The target is an ArnR1-like winged helix-turn-helix domain-containing protein from the TACK group: MTSKMSSSKPDLYVVARIIKSLKEKNNVNKTSLATSTGLAYDKLIKYLDWMSKKGFIIFDDNCSVVLTEKGSEAYDELVRWIMKHVGQLKFPRLRAKT

The starting binder is a nanobody: EVQLLESGGGEVQPGGSLRLSCAASGFTFSDYAMSWYRQAPGKQREWVSVILTNGNRAYAESVKGRFTISRDNAKNTLYLQMSSLRAEDTAVYYCAKIDVIGGGTRVSNVLYWGQGTLVTVKP

Here is the predicted structure of the unmutated complex.
Amino acid sequence: MTSKMSSSKPDLYVVARIIKSLKEKNNVNKTSLATSTGLAYDKLIKYLDWMSKKGFIIFDDNCSVVLTEKGSEAYDELVRWIMKHVGQLKFPRLRAKT
Amino acid sequence: EVQLLESGGGEVQPGGSLRLSCAASGFTFSDYAMSWYRQAPGKQREWVSVILTNGNRAYAESVKGRFTISRDNAKNTLYLQMSSLRAEDTAVYYCAKIDVIGGGTRVSNVLYWGQGTLVTVKP
């Protein structure tokens, strides 16, 4: 059961949407980020935890989310791949559950 | 004992550049994340930038694109290259040794502070 939950792969389009919002409004709190991305808060927290473990973000003294250089580079690589092979970047519309 | 000694501060014109240095001793420099903070007159000390042990870096929005943090582990030295300086960058700049757990840049995560070096941007 836990391995099923922990082995779930993130939706990379959701990761890209989170990073895009952080590139527009760096140093934002989690609540503002949930609003700007349209994600349910509990879903956002799971993505942020995964992204933190990957080194894509850090949290500052006010619990604001700050994009790292590694996170910015990962976004650029992902966008480049999508534009080359898919031809258009589509951000899935995610419904806020709460 | 841990020592963090900042240098390189001074007066500079708007649009100018300065490079701050922080000489570290009394600990294994390469094992710790390092940060710069600053405190303008009458304001709270605020985080500027962090460099992690793996070289990954992050910046406060107000300095992104203008400031570059770096480290030289062989020289036990932390650097902050500042460019396109503005009046609002006037502050005392502090070198900080950071607790490596959690990746936070909170003041409560600072293990040791340097003495600070004054940067003044004058017209």

The site centres on the target's I58–D60 strand, with D61, V66–K70 and S52–G55 around it. From the binder's CDR2, N56 hydrogen-bonds to target G55, T68 and K70, R57 forms a salt bridge with E69, and A58 rests on I58 and T68. Framework W47 covers target I58 and V66, while T105 in CDR3 pairs backbones with target F59.

Numbering is sequential along each chain, not an antibody scheme. Every structure and change in binding here is computed, not measured.

## Mutant 1

Once R106->S and V107->P are made, the predicted interaction is severely undermined. The original residues only graze target C63 and D61, and the mutant has no reliable pose, so contacts cannot explain the loss. The start remains the incumbent, the best design so far.

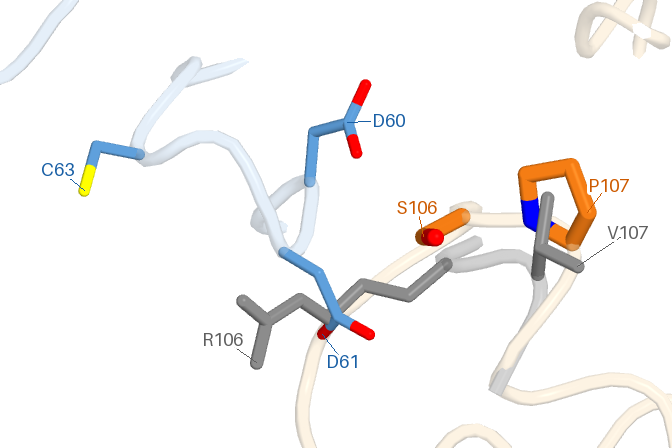
R106->S and V107->P near target D60, D61 and C63, with old side chains gray, new ones orange and target residues blue. Only one of the repeated predictions is pictured each time, with dashes for its possible hydrogen bonds; the discussion ignores those that don't recur across predictions.

## Mutant 2

N56->Y, R106->L and V107->T are expected to impair binding greatly. No convincing complex emerges. Losing the asparagine's hydrogen bonds to target G55, T68 and K70 is a plausible cause, though the CDR3 swaps may share the blame.

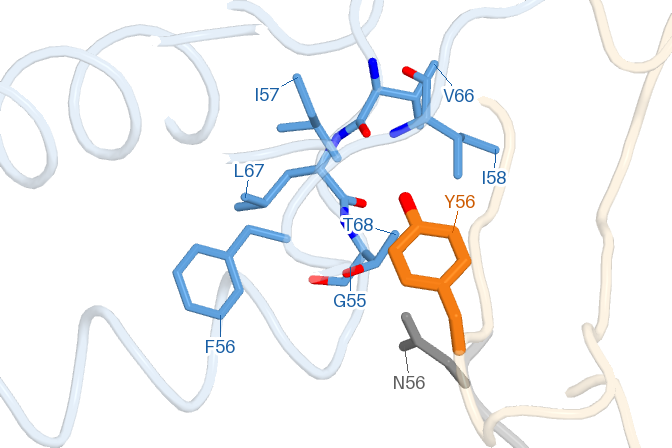
N56->Y, laid onto the incumbent's pose, near target G55, I58 and T68.

## Mutant 3

N54->D with T105->R is worth a look, because it improves predicted binding. Binder position 54 has no lasting contact either way. R105 keeps the backbone bond to target F59 and reaches S52 and K53, so added packing may outweigh the like charge of K53. Binder A58 loses target I58 and binder E61 loses N26, yet this becomes the incumbent.

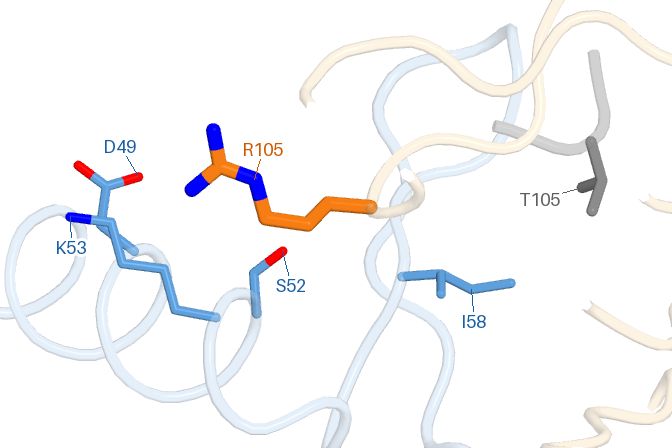
T105->R near target S52, K53 and I58, with the old binder laid onto the new pose.

## Mutant 4

With R57->Y and R105->I in place, the modelled interaction is weakened. Y57 keeps its backbone bond to target E69 but trades the salt bridge for a hydrogen bond, probably a poorer match for a carboxylate. I105 also exchanges target S52 and K53 for I58, so the cause is not isolated.

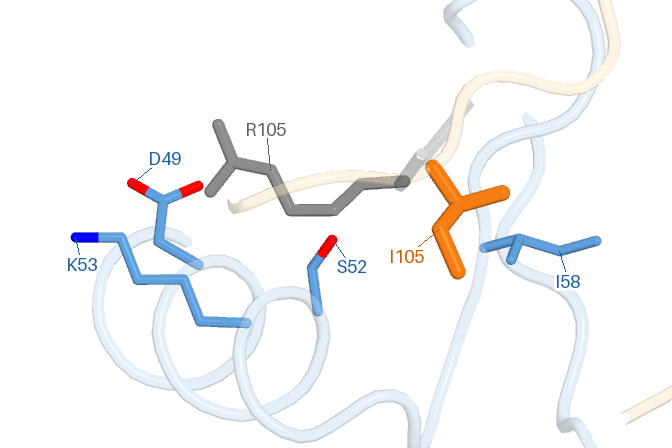
R105->I near target S52, K53 and I58.

## Mutant 5

R105->V, V107->L and S108->N are predicted to improve binding. V105 keeps the backbone bond to target F59 while shedding arginine's packing and its charge beside K53. L107 extends from target I58 onto D60, and N108 packs and hydrogen-bonds at D61, which serine only brushes. Any of these could help, and all three carry forward.

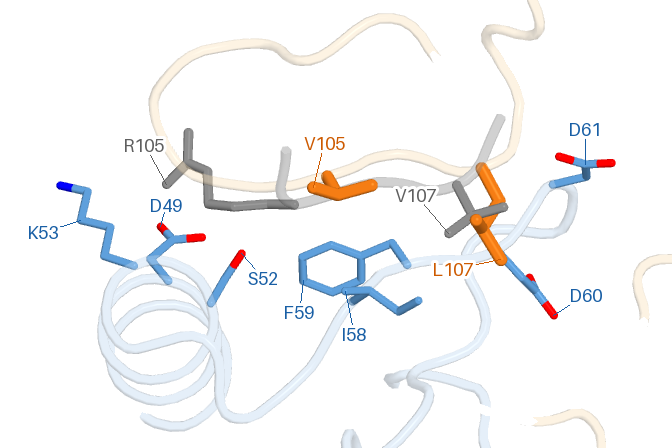
V107->L and R105->V near target K53 and I58–D61.

## Mutant 6

Y59->S with V105->W deserves attention, because it impairs computed binding. Binder position 59 stays peripheral. W105 lies against target I58 but lacks the backbone bond to F59, suggesting that the bulky ring pulls the loop off the strand.

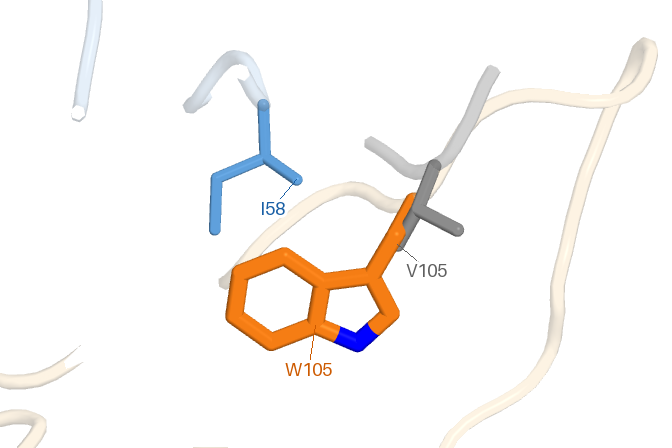
V105->W beside target I58.

## Mutant 7

Once R57->H, A58->L and G103->E are made, predicted binding falls sharply. There is no dependable pose to inspect. Histidine probably forfeits the salt bridge to target E69, and leucine may overfill alanine's space against I58 and T68. Binder G103 has no stable contact, but its swap could matter too.

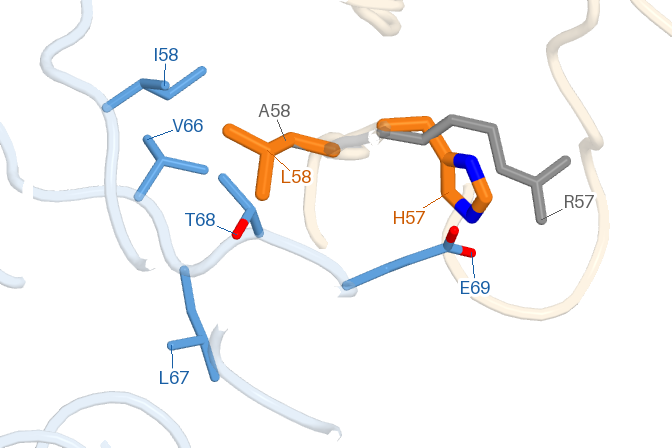
A58->L and R57->H, laid onto the incumbent's pose, near target I58, T68 and E69.

## Mutant 8

Y59->R with L107->V is expected to make little difference to binding. R59 gains a salt bridge to target E69. V107 holds target F59 and D60 but releases I58, which binder W47 picks up. These changes may cancel or simply be small, and the incumbent stays.

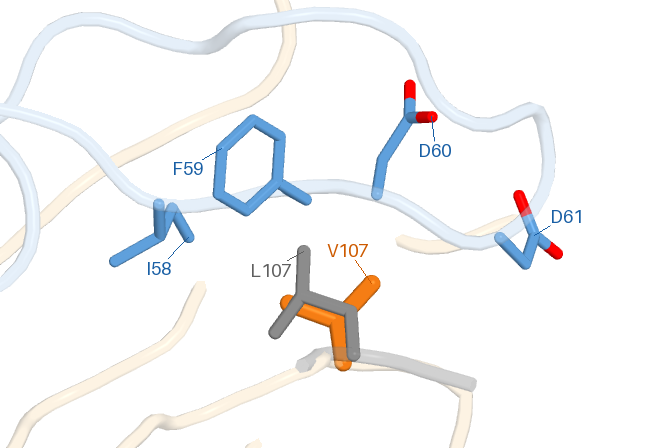
L107->V along target I58–D61.

## Mutant 9

L107->W with N108->L merits a look, because it leaves modelled binding about level. W107 now leans on target F59, and its backbone pairing passes to binder R106 and L108. L108 leaves target D61 and takes over the packing on I58 and D60. The loop seems to shift register while preserving the pairing. Neither swap is kept.

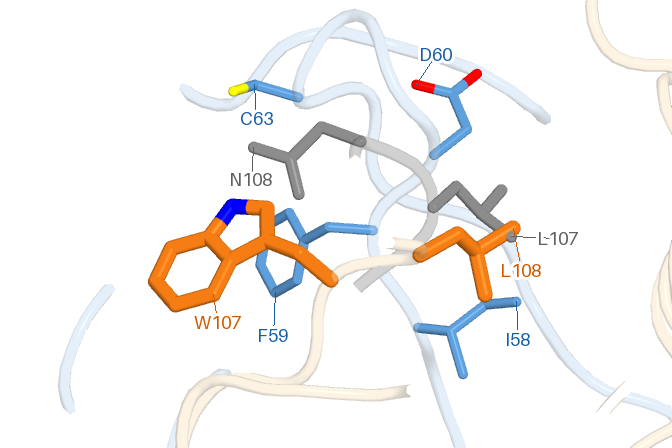
L107->W and N108->L near target I58–D60 and C63, with the old binder laid onto the new pose.

## Mutant 10

After D99->P and L111->E, the predicted interaction is much as in the incumbent. Neither CDR3 position engages the target steadily, before or after, which probably explains the indifference. The incumbent stands.

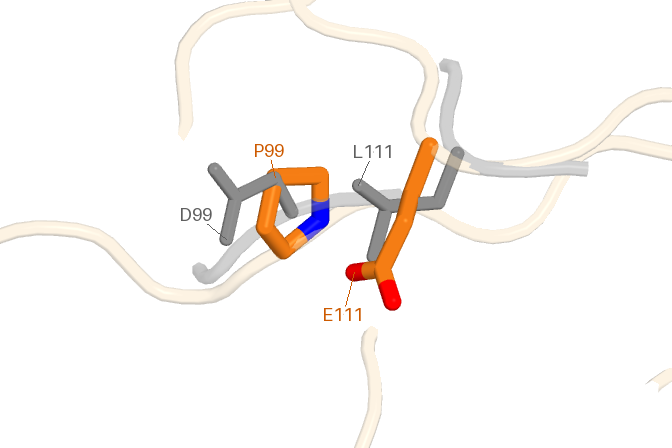
D99->P and L111->E, with no target residue close enough to draw.

## Mutant 11

G104->I with L107->V is predicted to improve binding. Where glycine only skims target S52, I104 packs against S52, K53 and F59. V107 trades target I58 for D61, and binder W47 gains packing on I58 and D60 plus a backbone hydrogen bond to D61. Valine brings no net gain in mutant 8, which points to I104 without isolating it. Both carry forward.

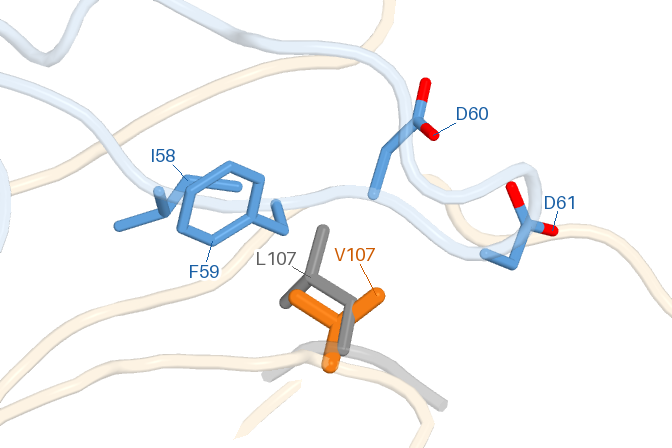
L107->V beside target I58–D61.

## Mutant 12

N56->H with G103->L is of interest, because it weakens computed binding. H56 touches target E69 and K70 and bonds to E73, but abandons the hydrogen bonds to G55, T68 and K70. That loss probably outweighs the new contacts, including L103 against target K53.

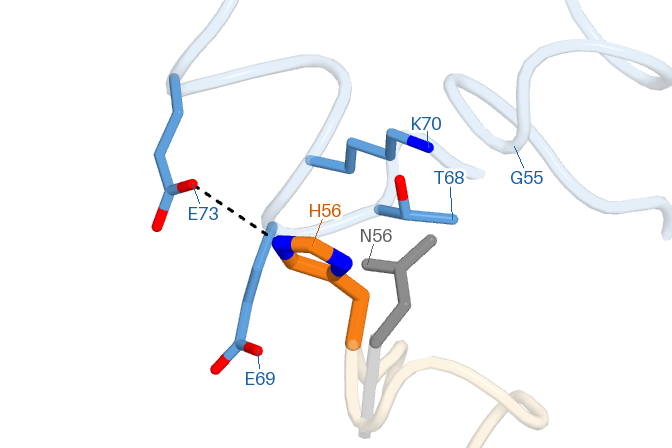
N56->H among target G55, T68, E69, K70 and E73.

## Mutant 13

Once A58->W and G103->E are made, the predicted interaction is badly undermined. No trustworthy pose remains. Tryptophan probably cannot fit where alanine meets target I58 and T68. However, mutant 7 also couples a larger residue 58 with E103, so the effects cannot be separated.

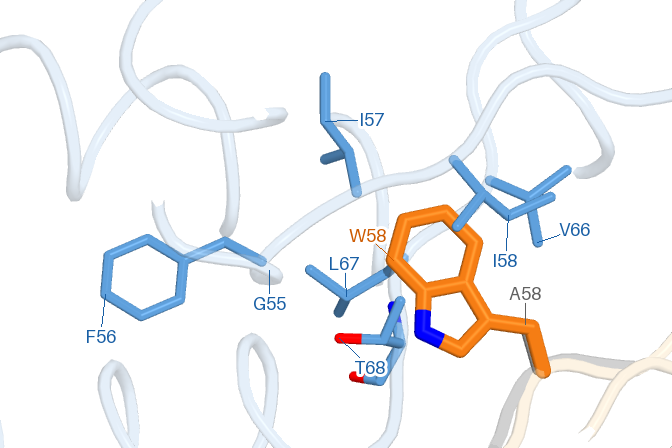
A58->W, laid onto the incumbent's pose, near target I58, V66 and T68.

## Mutant 14

V105->T and N109->D are expected to leave binding essentially unchanged. Threonine, shaped much like valine, keeps both the packing on target I58 and the backbone bond to F59. Binder position 109 makes no persistent contact. Neither swap is retained.

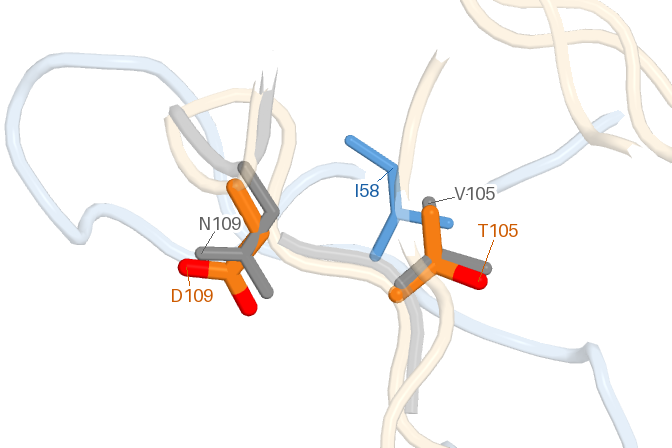
V105->T and N109->D, with target I58.

## Mutant 15

T53->K with V107->P is worth examining, because it impairs predicted binding. Binder position 53 stays out of contact. Proline has no amide hydrogen, which would explain why P107 loses the backbone bond to target F59. Binder W47 also lets go of target D61, and I104 of S52.

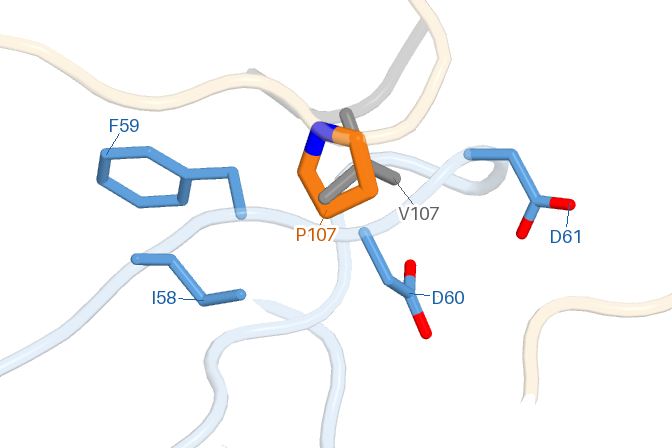
V107->P along target I58–D61.

## Mutant 16

With N56->I and V107->L made, the modelled interaction is much weaker. I56 still sits against target G55, T68 and K70, but its hydrocarbon side chain cannot hydrogen-bond to them, which is likely the main cost. L107 reaches target I58, while binder W47 loses its I58 and D60 packing and its bond to D61.

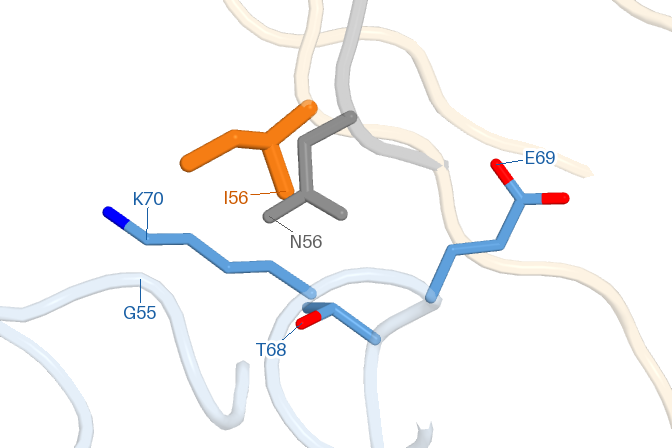
N56->I among target G55, T68, E69 and K70.

## Mutant 17

V105->I, V107->L and N108->P are predicted to impair binding severely. I105 keeps valine's contacts, and L107 adds packing on target I58 and a backbone bond to D61. But P108 loses asparagine's hydrogen bond to D61, and binder W47 disengages from D60 and D61. Proline's rigidity may contribute, though the contacts hardly explain so large a drop.

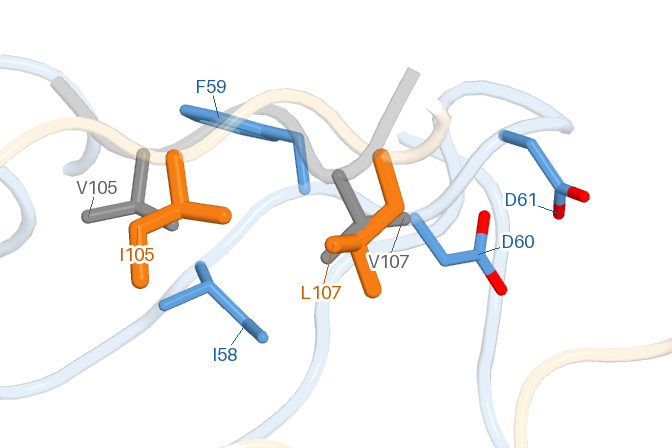
V107->L and V105->I along target I58–D61.

## Mutant 18

Y59->I with V107->M repays a look, because it lowers computed binding. I59 gives up only glancing contacts with target V66 and E69. M107 keeps the backbone bond to target F59 but shifts its packing from D61 to I58, and binder W47 again loses D60 and D61, perhaps crowded by the longer side chain.

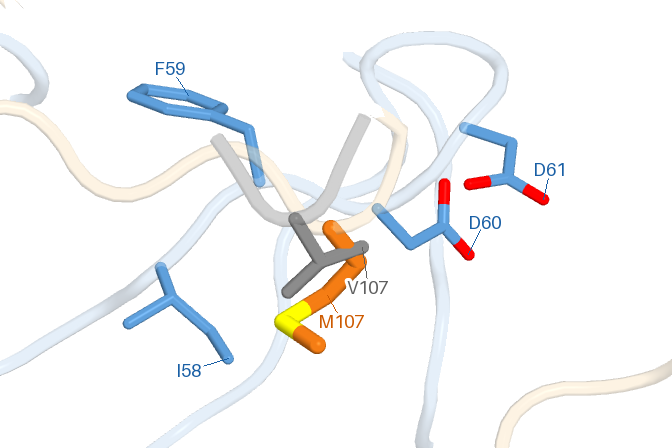
V107->M along target I58–D61.

## What the target wants

The best design is mutant 11, predicted with a confident interface to bind far better than the start: EVQLLESGGGEVQPGGSLRLSCAASGFTFSDYAMSWYRQAPGKQREWVSVILTDGNRAYAESVKGRFTISRDNAKNTLYLQMSSLRAEDTAVYYCAKIDVIGGIVRVNNVLYWGQGTLVTVKP

Its net swaps are N54->D, G104->I, T105->V and S108->N.

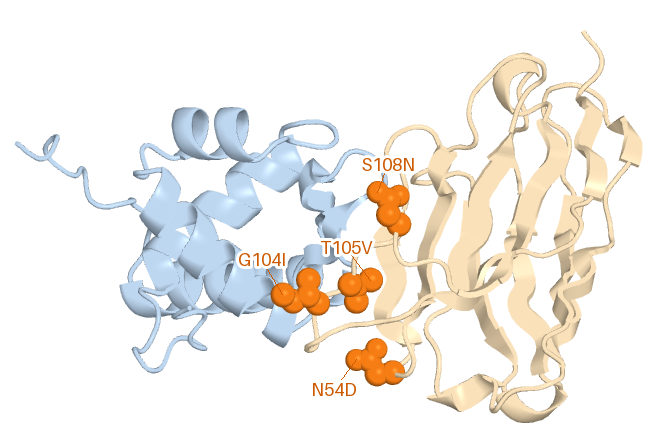
The final complex, target pale blue and binder pale orange, with side chains that differ from the start as orange spheres.

In CDR2, the predictions favor asparagine at 56 to hydrogen-bond with target G55, T68 and K70, arginine at 57 to pair with E69, and a small residue at 58 against I58 and T68.

In CDR3, they favor backbone pairing with target F59 through binder positions 105 and 107, with compact branched side chains: valine or threonine at 105, valine at 107. Flanking these, hydrophobic I104 covers target S52, K53 and F59, and polar N108 bonds to D61. Leucine at 107 is tolerated before I104 arrives, but afterwards longer residues there accompany poorer predictions and the loss of framework W47's hold on target D60 and D61.

Because every mutant combines swaps, these preferences are inferences. With that caution, the predictions argue against replacing binder N56 or R57, enlarging A58, putting tryptophan at 105, or placing proline at 107 or 108.